# Editing a nanobody against FlgN

The target is the FlgN protein of Desulfobotulus, possibly a single domain of it. The site is a helical surface where charged and polar side chains lie among small hydrophobic patches. The binder is a 124-residue nanobody, numbered sequentially rather than by an antibody scheme. All structures and binding effects described here are computed, not measured.

Target sequence: MTLTKELQGLYNEKIACFENLLSVLDKEADILKSGDVAPLWPLAEEKQKAAGAIMEVRERIKQVMVRAGRPLDVEAIHFQPQMLKDRLSHGEQADLEPFFLKTEDLGQQVRSAADANITYVSLCLDVVGEMMSVFMRPQKQAGYDRSRHMAGTGNGYVNRRV

Starting nanobody: QVQLVESGGGLVQAGGSLRLSCAASRRISDLNAMAWFRQAPGKEREFVAKILPRRGSTTYGDSVKGRFTISRDKGKNTVYLQMDSLKPEDTAVYYCAAQEGFAGVFSEGDYDYWGQGTQVTVSS

Backbone model:
């Protein structure tokens, strides 16, 4: 089993996790547009589980690289694809290139979907804010929290890079 | 709760094709994922394929990639497994599975609901 084969397996898992996260974000968008926000609570748990699964794959990639004698000097939350590429031979990079391109594309789709949902919530909060006139919002980019609730929940500024 | 009913299993010659169906008792768009697993005698259940009903995204096990195709029909609440270029090694009971909310992808423990299974036998 080569390093490339192990990484391909992990990237297949990462791809599946990104696709699941997109599915959860699509469900979130539907719920937001429905006007019935009660289902958002259990969906927040699904989002965290899906994001956590991506973090677990990143950690396993780090462990594979340690075993190969080429450790990545980064926490899983700050993982960037270029850090991995910089530790691979040209041939290894070529073998993994389709996986790198797919995950980059999916990551961009996740960011776009998440940003669209945040934008929708922010527009709704702007309307409420206009009606209430006396409230001062705590954070512009995060339709978030009077007691620090919705905007990336408790985490509006926590890792927005998927 | 969702009930899953598989159909389409049978005996087929090597190199042949079969199409399995899995009908769900509820809208499949309300489920996070649907999948096929298989279990050969004396072996553990093996992940075969997964589909996300909302997006149509698919994932395949290494042993079936390129030969099997998972698809869905949201109007019929049904998931299909088209199995082409069948080999004797594909002989197994095939199970349909469904996941209510995300829990993982590849392990049988990641799925909440299971059908009764349908036998596929590929003769040499």
């Amino acid at each position: 089993m080569t390093l490339t084969k192990e990484l391909q397996g992990l990237y297949n898992e990462k791809i599946a996790c990104f696709e699941n996260l997109l599915s959860v974000l699509d469900k979130e968008a539907d719920i937001l547009k429905s006007g019935d926000v009660a289902p958002l609570w259990p969906l927040a748990e699904e989002k965290q589980k899906a994001a956590g699964a991506i973090m677990e794959v990143r950690e396993r990639i780090k462990q594979v690289m340690v075993r190969a004698g080429r450790p990545l000097d980064v926490e899983a939350i700050h993982f960037q694809p270029q850090m991995l590429k910089d530790r691979l031979s040209h041939g290894e990079q070529a073998d993994l290139e389709p996986f790198f391109l797919k995950t980059e594309d999916l990551g961009q789709q996740v960011r776009s979907a998440a940003d669209a949902n945040i934008t929708y919530v922010s527009l709704c909060l702007d309307v409420v804010g206009e009606m209430m006139s006396v409230f001062m919002r705590p954070q512009k980019q995060a339709g978030y929290d009077r007691s620090r609730h919705m905007a990336g929940t408790g985490n509006g500024y926590v890792n927005r890079r998927v | 709760q969702v009930q899953l009913v598989e159909s389409g299993g049978g005996l087929v010659q090597a190199g042949g094709s079969l199409r399995l169906s899995c009908a769900a008792s509820r809208r499949i768009s309300d489920l996070n994922a649907m999948a096929w697993f298989r279990q050969a005698p004396g072996k553990e259940r093996e992940f075969v394929a997964k589909i996300l009903p909302r997006r149509g995204s698919t994932t395949y096990g290494d042993s079936v990639k390129g030969r099997f195709t998972i698809s869905r029909d949201k109007g019929k609440n049904t998931v299909y497994l088209q199995m082409d270029s069948l080999k004797p090694e594909d002989t197994a009971v095939y199970y349909c599975a469904a996941q209510e909310g995300f829990a993982g992808v590849f392990s049988e423990g990641d799925y909440d609901y299971w059908g009764q299974g349908t036998q596929v036998t590929v003769s040499s």

In the starting model, the nanobody's CDR1 hydrogen bonds to target N20, CDR2 runs from target E19 to D30, and CDR3 rests phenylalanines against the helices. Each design edits the current lead, initially this nanobody, and is compared with it.

## L52T and G101N

With L52T in CDR2 and G101N in CDR3, predicted binding is weaker. L52 packs against target E19 and N20, while G101 only grazes target E46. Both replacements add polar groups, but the variant has no reliable pose to show what they do.

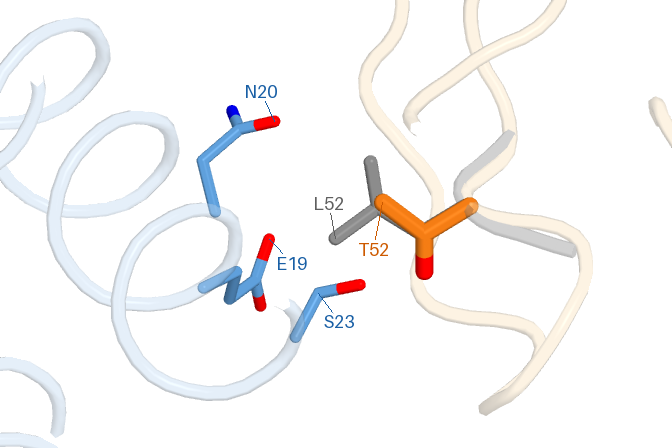
L52T overlaid on the earlier pose near target E19, N20 and S23, with the old side chain gray, the new one orange and target residues blue. Dashes in these pictures mark polar contacts in a single prediction; the description keeps to bonds found in a majority of the models.

## S57T and F102L

Combining S57T in CDR2 with F102L in CDR3 ranks far lower. S57 lies against target E19, and F102 covers target N20, K49, A50 and A53. The new placement is uncertain, though leucine may fill that patch less well than a flat ring.

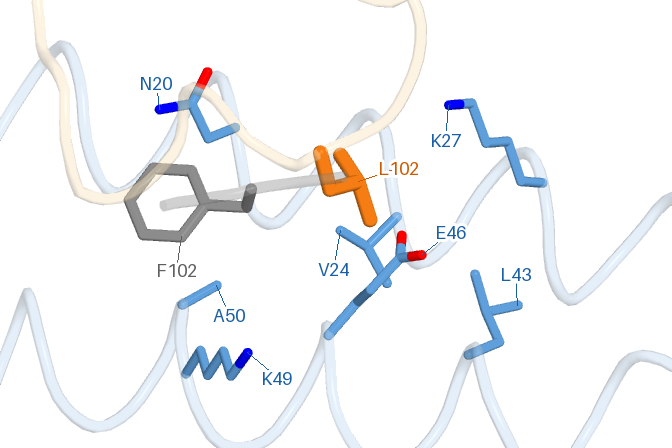
F102L near target N20, K49 and A50.

## N32F and G101N

N32F in CDR1, together with G101N, is expected to enhance affinity. F32 trades the hydrogen bond to target N20 for packing across E19, N20 and S23, and N101 hydrogen bonds to target K27. Even polar side chains have carbon atoms on which a ring can rest.

The pose also shifts. Binder K50 gains a salt bridge and S57 a hydrogen bond, both with target E19, and R54 packs against target D26. Meanwhile L52 leaves target N20, and F102 leaves target K49 and A50. Neither edit can take sole credit, and both carry forward in the current lead.

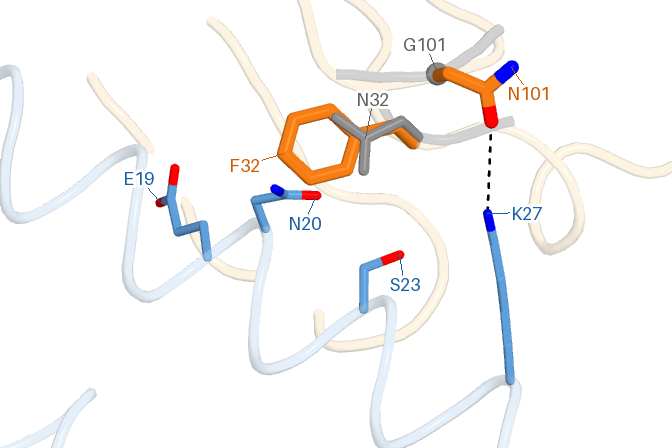
N32F and G101N near target E19, N20, S23 and K27, with the old binder overlaid on the new pose.

## F32K and T59E

This design, with F32K and the CDR2 edit T59E, is predicted to bind far more weakly and cannot be placed reliably. Lysine removes the ring lying over target E19, N20 and S23. T59 only brushes target E19 and K102, so a glutamate there could meet repulsion as well as attraction.

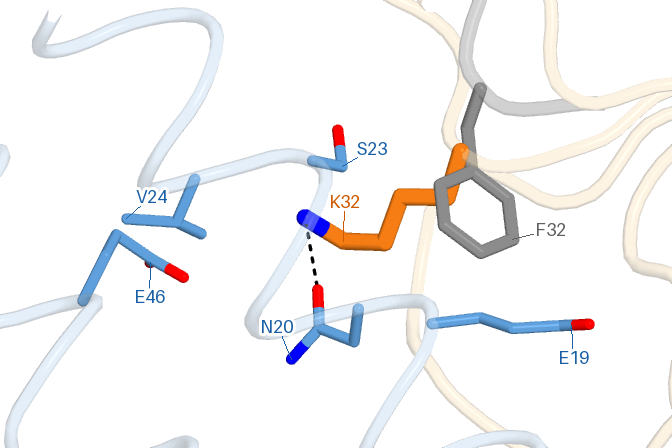
F32K near target E19, N20 and S23.

## T58E and T59D

The CDR2 edits T58E and T59D rank lower. Binder position 58 keeps its hydrogen bond to target K102, which uses the backbone, and D59 hardly reaches that lysine. Neither acid gains a salt bridge. Binder R55 adds packing on target D26, but N101 loses its bond to target K27, which may contribute to the decline.

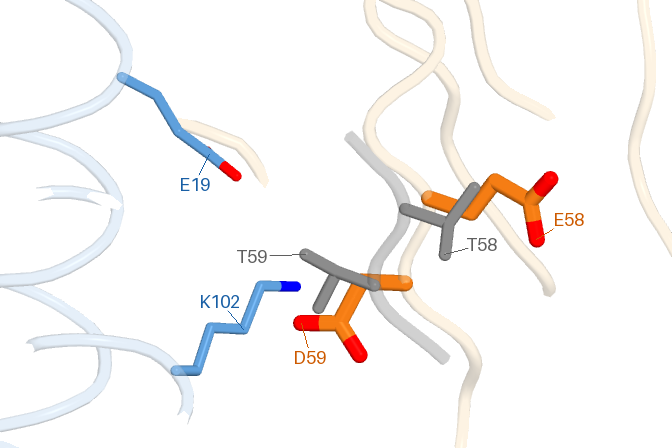
T58E and T59D near target E19 and K102.

## R55Y and F106W

Predicted binding is much weaker with R55Y in CDR2 and F106W in CDR3. R55 packs on target L22 and pairs with D26, while F106 rests on target N12. No dependable pose emerges, but tyrosine cannot supply the salt bridge, and tryptophan needs more room.

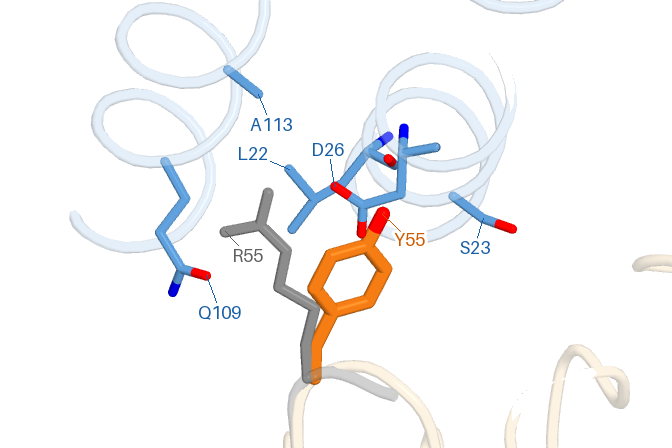
R55Y overlaid on the earlier pose near target L22 and D26.

## R54H and V105G

R54H in CDR2 and V105G in CDR3 are expected to reduce affinity sharply. R54 forms salt bridges with target D26 and D30, whereas V105 just skims target A16. The binding geometry is unresolved; a shorter, mostly neutral histidine probably suits the acids poorly, and glycine may loosen its loop.

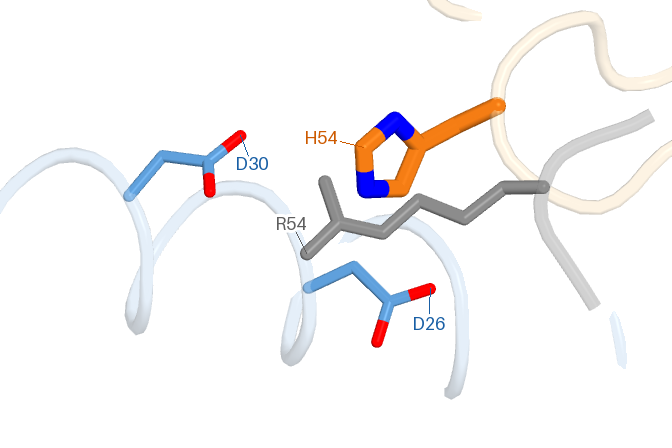
R54H near target D26 and D30.

## S57W and T59W

Introducing S57W and T59W drops the design far down the ranking. Binder S57 hydrogen bonds to target E19, and T59 sits at the edge of the interface. Such large rings could crowd CDR2, although there is no trustworthy pose to confirm it.

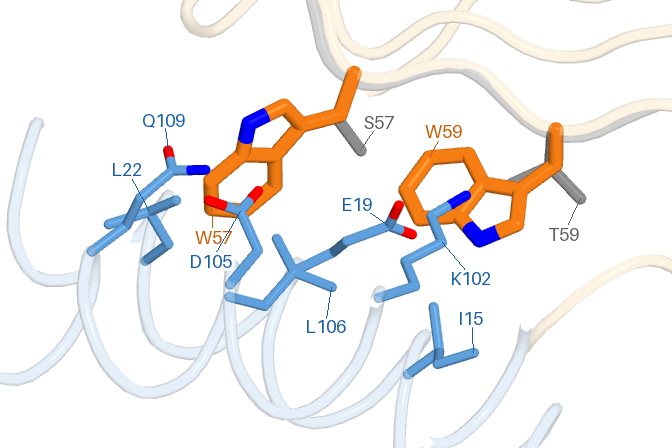
S57W and T59W overlaid on the earlier pose near target E19 and K102.

## F32N and L52Y

With F32N and L52Y, the nanobody is predicted to bind much more weakly, and its position is uncertain. Restoring asparagine removes the ring that covers target E19, N20 and S23. Tyrosine may also be too bulky where L52 meets target E19.

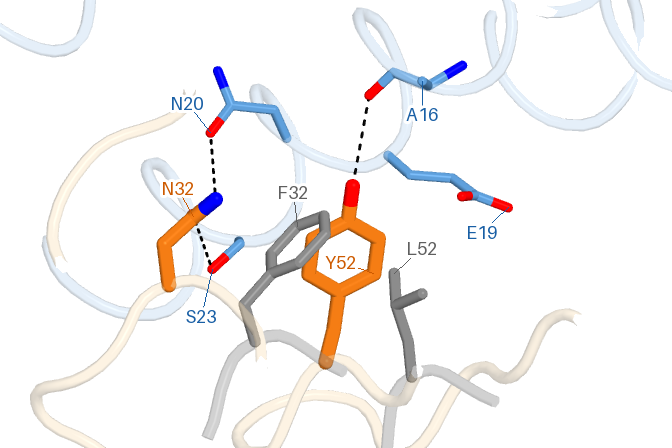
F32N and L52Y near target A16, E19, N20 and S23.

## N101Q and F102W

The CDR3 pair N101Q and F102W ranks far lower, with no convincing pose. N101 bonds to target K27, and F102 packs on target A16 and N20. Both edits keep the chemical class but add size, which may spoil the fit.

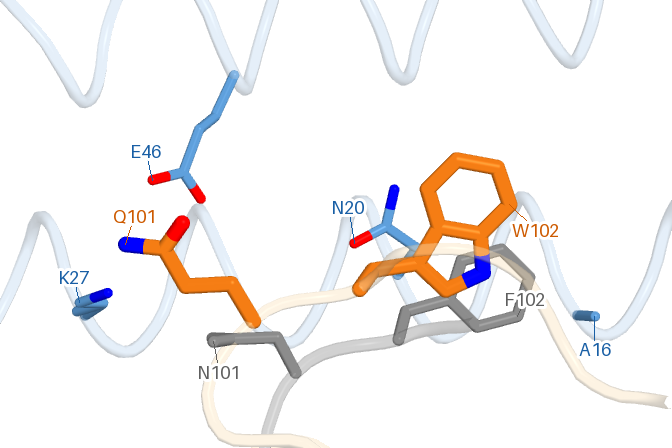
N101Q and F102W near target A16, N20 and K27.

## F102M and F106L

A large loss of affinity is expected from F102M and F106L. They remove the rings resting on target A16 and N20 and on target N12, respectively. New contacts cannot be assigned, but hydrophobicity without a flat face may be insufficient.

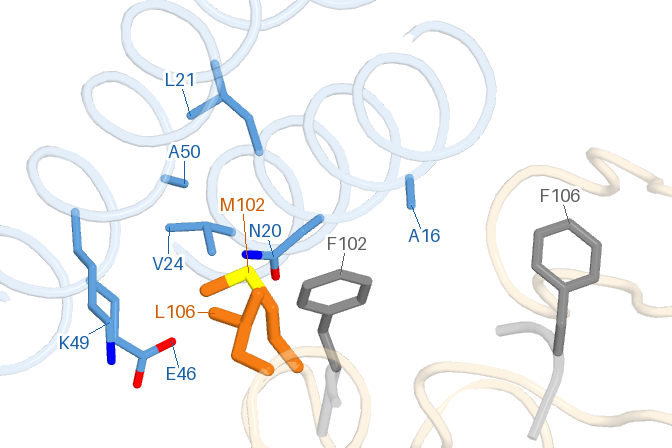
F102M and F106L overlaid on the earlier pose near target A16 and N20.

## S57D and T58A

S57D with T58A makes predicted binding far weaker and leaves the pose in doubt. Aspartate replaces a hydrogen bond donor beside target E19 with a like charge. Alanine could in principle keep T58's backbone bond to target K102, so repulsion is the likelier explanation.

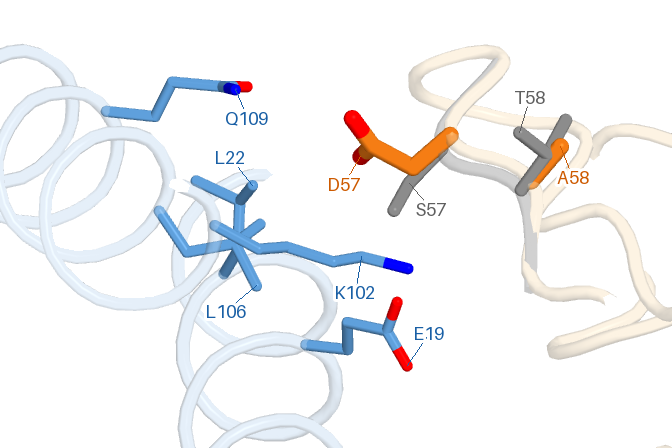
S57D and T58A overlaid on the earlier pose near target E19 and K102.

## K50I and L52A

The design carrying K50I and L52A in CDR2 ranks much lower. Both original residues engage target E19, K50 by a salt bridge and L52 by packing. No firm placement is found, perhaps because that glutamate loses both charge compensation and cover.

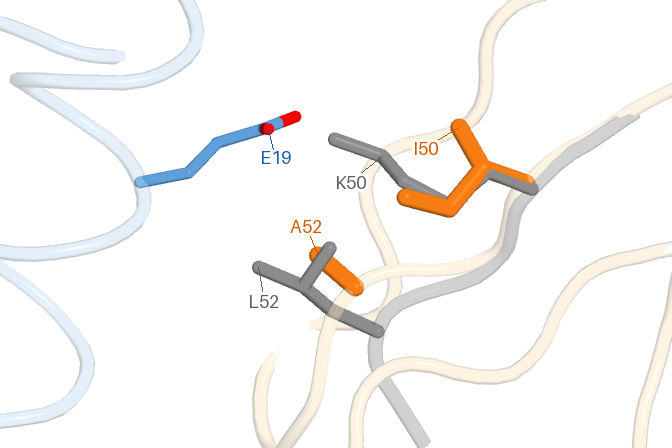
K50I and L52A overlaid on the earlier pose near target E19.

## L52T and F102Y

Pairing L52T with F102Y gives far stronger predicted binding, and this design becomes the current lead. T52 still packs on target E19, and Y102 still covers target A16 and N20. Binder S57 gains a hydrogen bond to target K102.

The added hydroxyls may suit this polar surface, but such similar contacts do not fully explain the gain, and neither edit is tested alone. L52T also appears in the first design, which ranks lower, so its partners evidently matter.

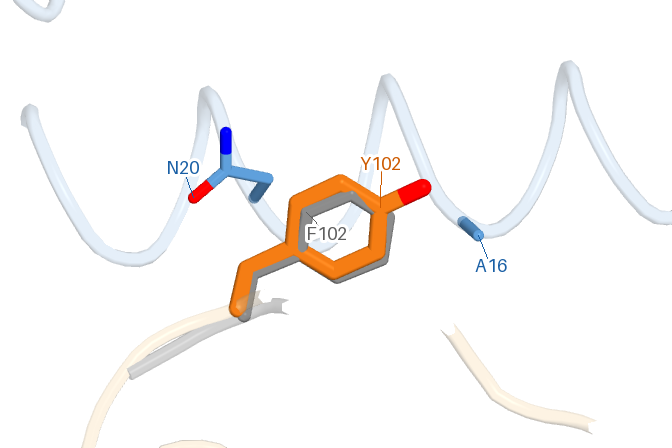
F102Y near target A16 and N20.

## F32I and A103G

F32I and the CDR3 edit A103G are expected to reduce affinity greatly. In a shifted pose, I32 leaves target E19, packs on N20, S23 and V24, and makes a backbone hydrogen bond to S23. Binder position 103 has no stable contact before or after.

Binder K50 and Q99 gain hydrogen bonds to target N20, and R54 packs on target K27. These apparently fail to offset the loss of S57's bonds to target E19 and K102 and N101's bond to target K27.

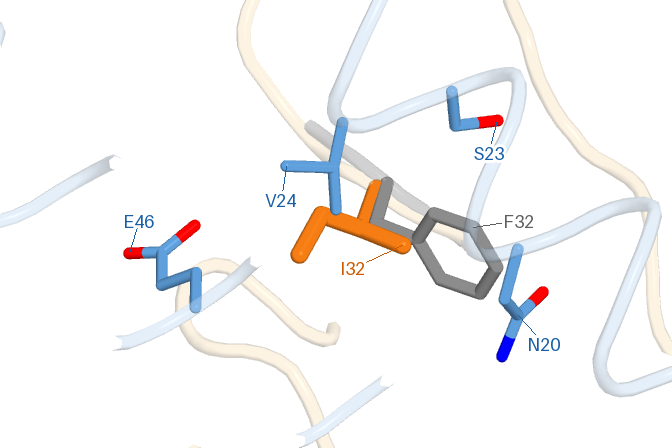
F32I near target N20, S23 and V24, with the old binder overlaid on the new pose.

## F32L and S57M

With F32L and S57M, the design is predicted to bind far more weakly and lacks a credible pose. Leucine may cover target E19, N20 and S23 less well than the ring, and methionine cannot replace serine's hydrogen bonds to target E19 and K102.

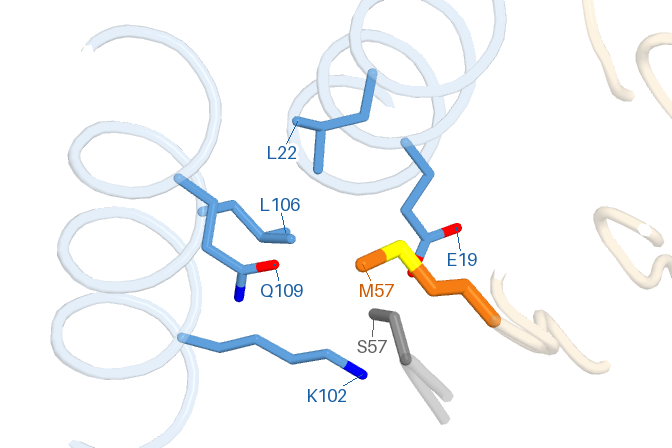
S57M near target E19 and K102.

## What the target wants from a binder

The best design carries N32F, L52T, G101N and F102Y. It ranks far above the start, with a confidently predicted interface.

Final nanobody: QVQLVESGGGLVQAGGSLRLSCAASRRISDLFAMAWFRQAPGKEREFVAKITPRRGSTTYGDSVKGRFTISRDKGKNTVYLQMDSLKPEDTAVYYCAAQENYAGVFSEGDYDYWGQGTQVTVSS

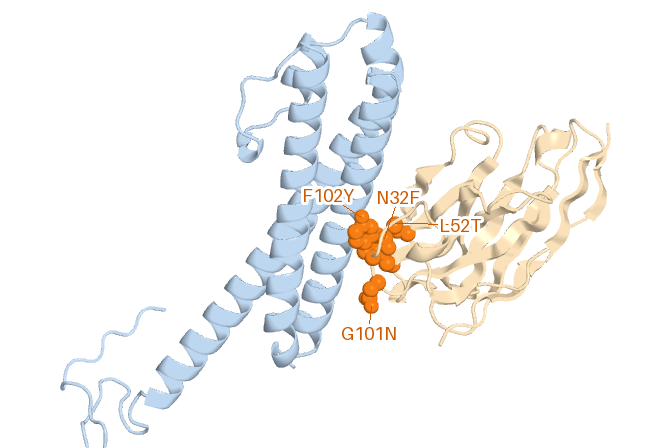
The final complex, with the target pale blue, the binder pale orange and side chains that differ from the start as orange spheres.

The predictions favor aromatic rings against the helix: binder F32 over target E19, N20 and S23, Y102 over target A16 and N20, and F106 on target N12. They favor positive charges opposite the acids, with binder K50 at target E19, R54 at target D26 and D30, and R55 at target D26. Compact polar residues complete the fit: binder T52 packs on target E19, S57 bonds to target E19 and K102, and N101 bonds to target K27.

Because edits come in pairs, the cautions for individual positions are inferences. The predictions disfavor removing the binder's rings or positive charges, introducing tryptophan at positions 102 or 106, and adding bulk or acids at positions 57 to 59.